Mutating a nanobody against MUS81

The target was the crossover junction endonuclease MUS81 from fabids, possibly a single domain of it: MTVSDVFSIQLMQVPQVTEEVALAVLDLYPTLLSLARAYSLLESDVAAQEEMLRTQSNNVVNAGASKNIFHLVWGN

The starting binder was a 120-residue nanobody (VHH): QVQLQESGGGLVQAGGSLRLSCAASGSVSKIIMTGWYRQAPGKQRELLASINIAGFEYYADSVKDRFTISRDNAKNTVYLQINSLKPEDTAVYYCNSIIASRRRRPDEYWGQGTQVTVSS

A model of the two together, with the target as the first chain:
């Protein structure tokens, strides 16, 4: 079991995150570190952070899932 | 700037317990995730447990009935309680954290390790 495996397990525990949504996230951000760095670049813009995955995935990650993943990872 | 320091290892009799600490110091803004690992001589490093910023815990099957991860956010410290210790638990124990600092992007940090030795 690696850190990468834990990341995918965490994603599947987020409300509204299906396997399809989790795979779309992993395609964009293969590691938790890479996702955290992307959120960090948006600094304190919570609205942008909540929408980031929805926008980048062309809505494969829906708005609810995008918001819930952000709060799981960044703790807002 | 950001450093991790493990403590709490030592020599213990089989059946005993230890509480390991992983303290983060420096310009820590967020601790996104912390994992505890161990490496015995001649073996690969293995993940034992992790806790993320939202409080989700993960445990490897080999330890989930004996080990407990917890955190104290005020002290930027993550703990691993290791109970019912066996000689096969003898290893160097490492913590690893993903930490955002005030001046740098999030990055991954390792402690230097703490030795746990379990005598029969």
């Amino acid at each position: 079991m690696t850190v990468s495996d834990v990341f995918s397990i965490q994603l599947m525990q987020v409300p509204q995150v299906t396997e399809e949504v989790a795979l779309a996230v992993l395609d964009l951000y293969p590691t938790l570190l890479s996702l955290a760095r992307a959120y960090s670049l948006l600094e304190s813009d919570v609205a942008a952070q909540e929408e980031m995955l929805r926008t980048q995935s062309n809505n494969v990650v829906n708005a609810g899932a995008s918001k819930n993943i952000f709060h799981l990872v960044w703790g807002n | 700037q950001v450093q991790l320091q493990e403590s709490g290892g030592g020599l213990v009799q089989a059946g005993g317990s230890l509480r390991l600490s992983c303290a983060a110091s420096g310009s820590v803004s967020k601790i996104i995730m912390t994992g505890w690992y161990r490496q015995a001589p001649g073996k690969q490093r293995e993940l034992l447990a992790s806790i993320n910023i939202a409080g989700f815990e993960y445990y490897a099957d080999s330890v989930k009935d004996r080990f407990t991860i917890s955190r104290d956010n005020a002290k930027n410290t993550v703990y691993l309680q290791i109970n019912s210790l066996k000689p096969e638990d003898t290893a160097v124990y490492y913590c690893n954290s993903i930490i955002a600092s005030r001046r740098r992007r999030p990055d991954e940090y390792w402690g230097q390790g703490t030795q746990v030795t379990v005598s029969s």

The site was mostly helical, taking in target Val3, Val6, Ile9, Gln10 and Gln13, a stretch from Leu32 to Ser40, and His71 to Trp74, along with loop residues Met1, Thr2 and Gly75. Numbering is sequential along each chain and follows no antibody scheme. All structures and binding effects here were computed, and none should be taken as an experimental result. Each design was compared with its parent, the best design up to that point.

Design 1. N52I and F56Y changed CDR2, where Asn52 had touched target Gln10 and Phe56 had rested against target Gln13 and Leu72. The result was expected to be a stronger binder and became the parent. Ile52 added target Leu72, Tyr56 kept the old ring's partners, and binder Ser50 gained a hydrogen bond to target Gln10. Extra hydrophobic packing may have helped, though neither mutation was tested alone.

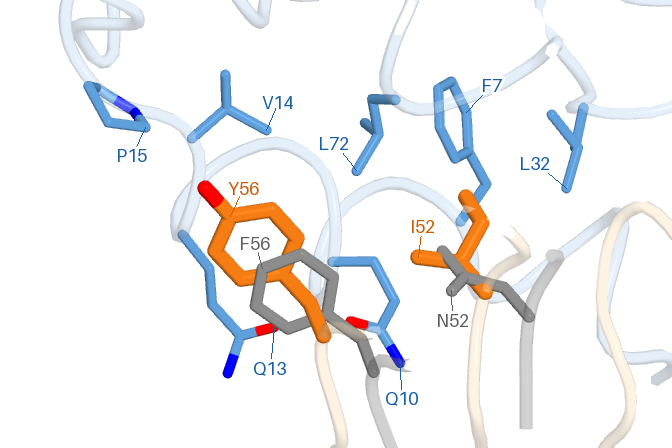
N52I and F56Y near target Gln10, Gln13 and Leu72, with old side chains gray, new ones orange and target residues blue. Throughout, dashed lines are the polar contacts of just the one model drawn; some don't hold up in repeat predictions, and the text doesn't count them.

Design 2. I98P replaced a CDR3 isoleucine that lay against target Val3, Ser4, Leu32 and Leu33. It was predicted to be very harmful. Proline reached only Val3, and binder Ile32 lost target Trp74. The short ring probably left the leucines uncovered and may have strained the backbone.

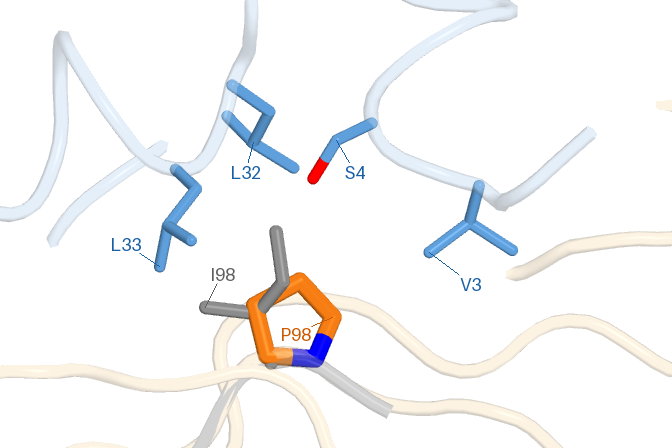
I98P with target Val3, Ser4, Leu32 and Leu33.

Design 3. A54N in CDR2 was paired with P106V in CDR3. Ala54 had touched target Leu72, while Pro106 had met target Ala36, Arg37, Ser40 and Trp74, with a backbone hydrogen bond to Arg37. A weaker binder was expected. Asn54 kept Leu72, and Val106 kept everything but Ser40. Losing proline's rigidity or putting a polar group beside a leucine could each have been responsible.

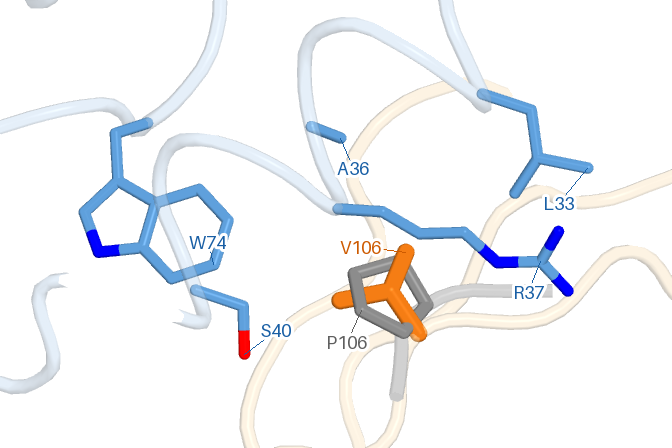
P106V with target Ala36, Arg37, Ser40 and Trp74.

Design 4. K30F altered a CDR1 lysine that lay along target Trp74 and hydrogen-bonded to its backbone. The mutation was predicted to be harmful. Phenylalanine still touched Trp74, but its ring had no donor for that bond, a likely reason for the loss.

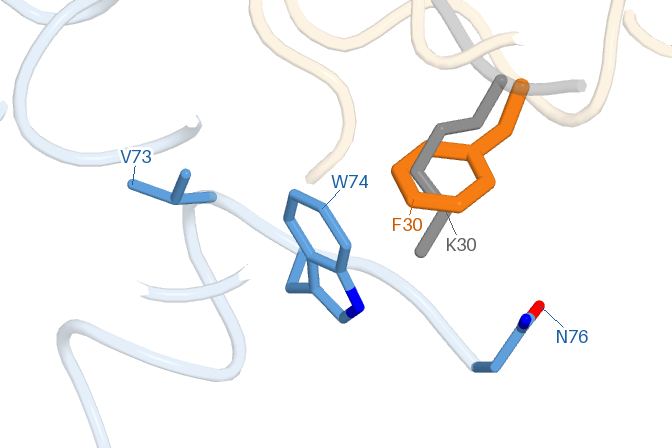
K30F beside target Val73, Trp74 and Asn76.

Design 5. E108F removed a CDR3 glutamate that touched and hydrogen-bonded to target Thr2. This design was expected to bind more weakly. Phe108 settled against target Val3 and Leu33 instead, and the new hydrophobic contacts apparently did not repay the lost polar one.

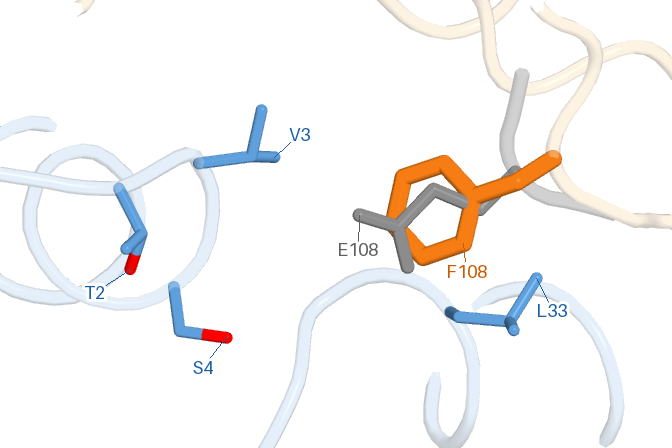
E108F with target Thr2, Val3 and Leu33.

Design 6. R105E reversed the charge of a CDR3 arginine that sat against the equally positive target Arg37. The swap was predicted to be harmless but no real improvement, so the parent stayed. Glu105 kept the packing and formed a salt bridge with Arg37. The contacts did not explain why this brought no gain.

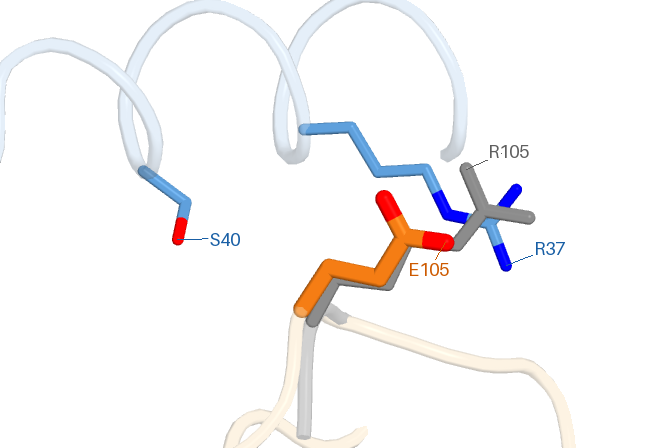
R105E beside target Arg37 and Ser40.

Design 7. Y56W enlarged the CDR2 ring on target Gln13 and Leu72, and D107R replaced the CDR3 aspartate that formed a salt bridge with target Arg37. Together they were expected to give a much weaker binder. Trp56 extended to target Val14 and Pro15, while Arg107 only grazed target Leu33 and Arg37. Trading a salt bridge for a like charge was a plausible cause, but the tryptophan could have contributed.

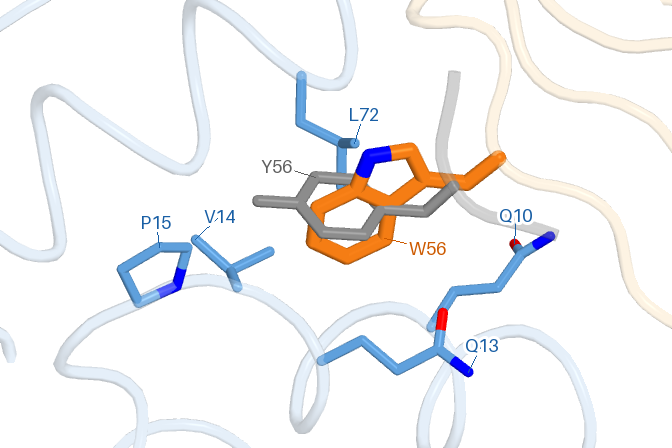
Y56W with target Gln13, Val14, Pro15 and Leu72.

Design 8. P106Y put a large aromatic where proline had nestled among target Ala36, Arg37, Ser40 and Trp74. The prediction was that this would be very harmful. No reliable binding arrangement emerged, so new contacts could not be read. Tyrosine may have been too large for the space.

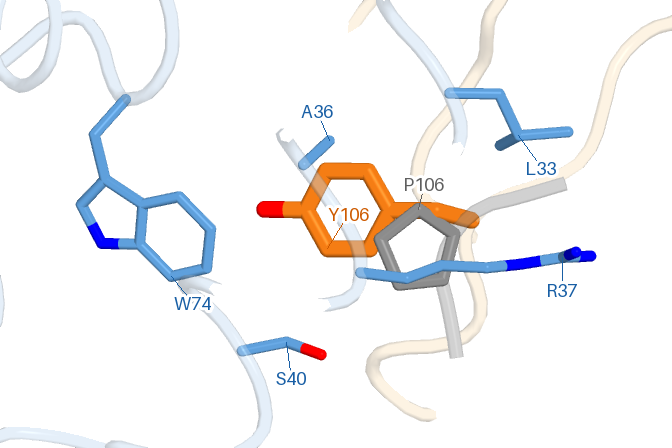
P106Y with target Ala36, Arg37, Ser40 and Trp74.

Design 9. I98N and R105K changed the CDR3 residues touching, respectively, the target patch around Leu32 and Leu33 and target Arg37. The design was expected to be a far weaker binder, and its placement on the target was uncertain. Since position 105 had tolerated a charge reversal, the polar asparagine facing leucines was the likelier cause, although it was not isolated.

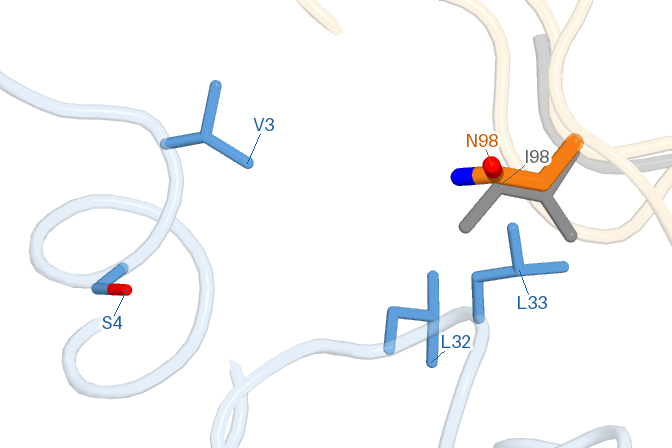
I98N with target Val3, Ser4, Leu32 and Leu33.

Design 10. T34P changed a CDR1 threonine that only brushed target Val3. It was predicted to be highly harmful. Pro34 made no consistent target contact and the nanobody shifted, with binder Ile32 losing target Val73 and binder Leu47 losing target Val6. Proline lacks a backbone NH and may have distorted the strand supporting the binding face.

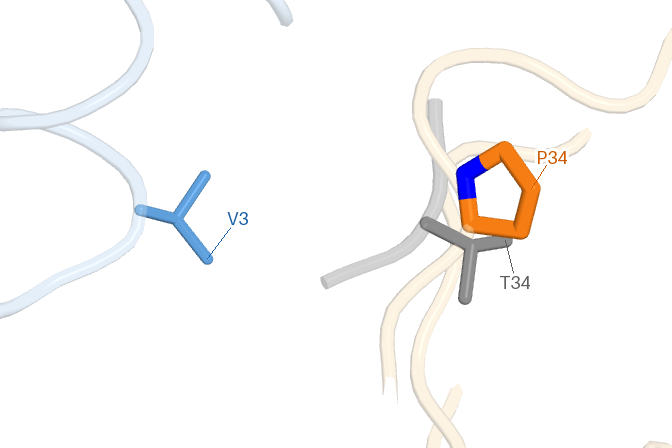
T34P near target Val3.

Design 11. K30I put a branched hydrophobic side chain in place of the lysine bonded to the backbone of target Trp74. A much weaker binder was expected. Like phenylalanine, isoleucine kept the packing and lost the hydrogen bond, again suggesting that contact alone was insufficient.

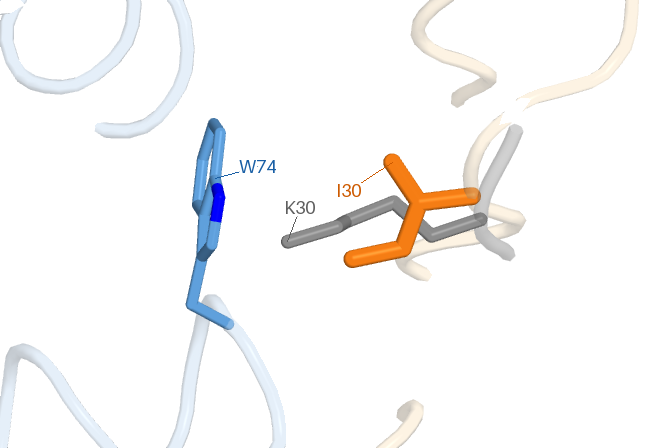
K30I beside target Trp74.

Design 12. I52Y enlarged the CDR2 residue resting on target Gln10 and Leu72. This was predicted to be very harmful. Tyr52 kept both partners, added target Leu32 and hydrogen-bonded to Gln10, but neighboring binder Ile53 lost target Val73. The ring may have crowded the interface enough to outweigh its new contacts.

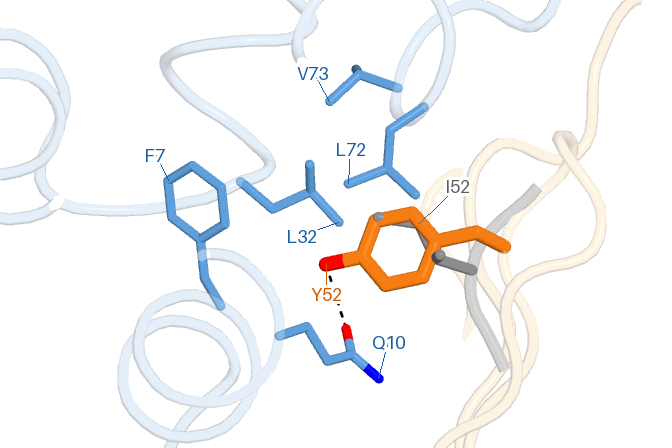
I52Y with target Gln10, Leu32, Leu72 and Val73.

Design 13. K30Y offered a ring with a hydroxyl where lysine had packed on and hydrogen-bonded to target Trp74. The design was expected to bind far more weakly. Tyr30 made only glancing contact with Trp74, and its hydroxyl did not restore the bond. Lysine's flexible reach and terminal amine seemed the better match.

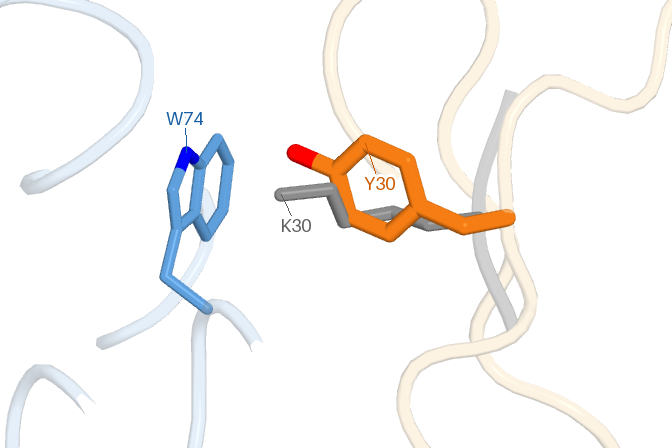
K30Y beside target Trp74.

Design 14. R105G and P106G stripped the CDR3 side chains that had covered target Ala36, Arg37, Ser40 and Trp74 between them. The pair was predicted to be severely harmful. Gly106 kept the backbone hydrogen bond to Arg37, but little packing remained at either position. Lost surface and a floppier loop probably both played a part.

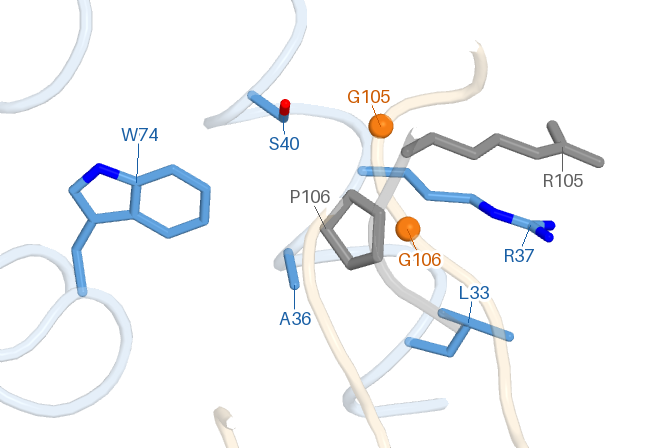
R105G and P106G with target Ala36, Arg37, Ser40 and Trp74.

Design 15. I32M replaced a CDR1 isoleucine that touched target Leu32, Val73 and Trp74. The mutant was expected to be a weaker binder. Met32 kept Trp74 and reached target Ala36 but left Leu32 and Val73, while binder Pro106 lost Trp74. A compact, branched shape apparently fitted this hydrophobic cluster better than a long, flexible one.

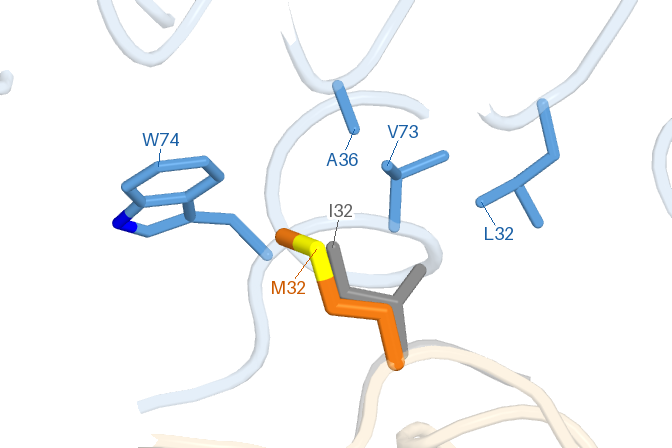
I32M with target Leu32, Ala36, Val73 and Trp74.

Design 16. Y58V shrank a CDR2 tyrosine that, in the parent, touched only target Ile9. The mutation was predicted to be helpful, and this design became the parent. Val58 met target Met1, Val6, Ile9 and Gln10, binder Leu47 gained target Met1, and the backbone of binder Tyr56 hydrogen-bonded to target Gln10. The smaller residue probably let the helix seat more closely, outweighing lost hydrogen bonds from binder Ser50 and Glu57.

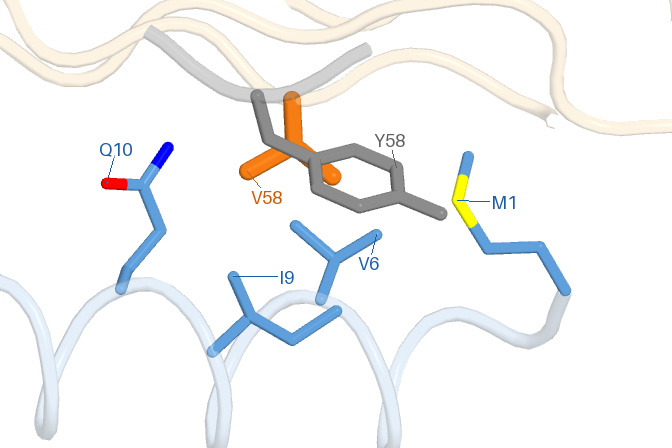
Y58V with target Met1, Val6, Ile9 and Gln10.

Design 17. V58L lengthened the valine that sat among target Met1, Val6, Ile9 and Gln10. The expectation was a weaker binder. Leu58 retained only Val6, and binder Met33, Leu47 and Ile52 lost target Val6, Met1 and Gln10, respectively. As with tyrosine, the extra bulk may have held the helix away.

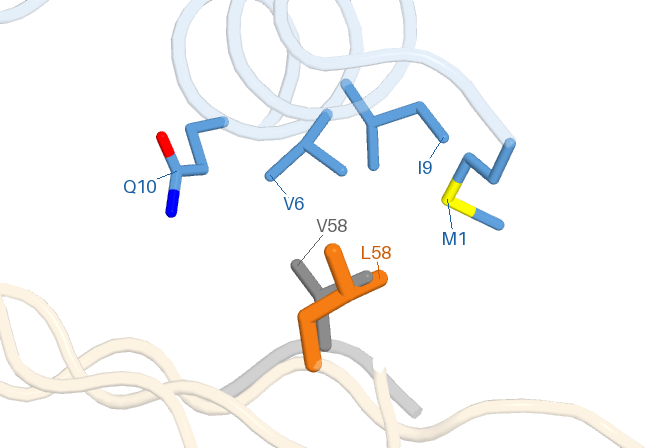
V58L with target Met1, Val6, Ile9 and Gln10.

The best design overall was design 16, carrying N52I, F56Y and Y58V. It had a confidently modelled interface and was expected to be a much stronger binder than the start.

Its sequence was: QVQLQESGGGLVQAGGSLRLSCAASGSVSKIIMTGWYRQAPGKQRELLASIIIAGYEVYADSVKDRFTISRDNAKNTVYLQINSLKPEDTAVYYCNSIIASRRRRPDEYWGQGTQVTVSS

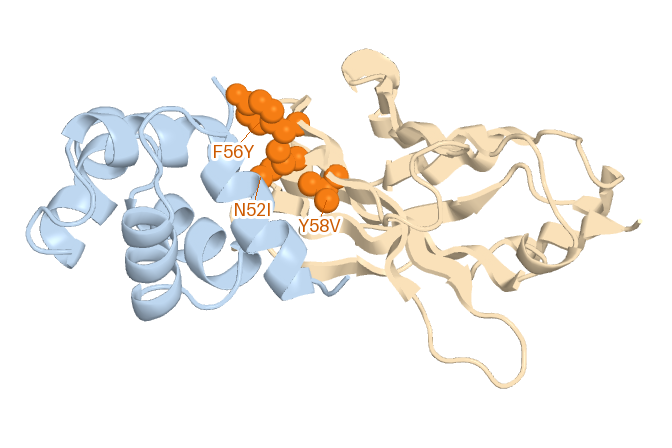
The final complex, with the target pale blue, the binder pale orange and side chains that differ from the start as orange spheres.

For this target, the predictions favored compact, branched hydrophobic side chains at the core of the interface: Ile32 against target Leu32, Val73 and Trp74, Ile98 against target Leu32 and Leu33, Ile52 between target Gln10 and Leu72, and Val58 on the target's first helix. Tyr56 lay over target Gln13 and Leu72, though its own contribution was never separated from that of Ile52.

Around that core, the predictions favored Lys30 for its hydrogen bond to the backbone of target Trp74, a small, rigid Pro106 beside target Ala36 and Arg37, and Glu108 over an aromatic. An acid at binder position 107 probably suited target Arg37, whereas position 105 accepted either charge. The changes to avoid were proline at binder positions 34 or 98, aromatics at 52 or 106, anything bulkier than valine at 58, paired glycines at 105 and 106, and hydrophobic replacements that gave up the hydrogen bonds at 30 or 108.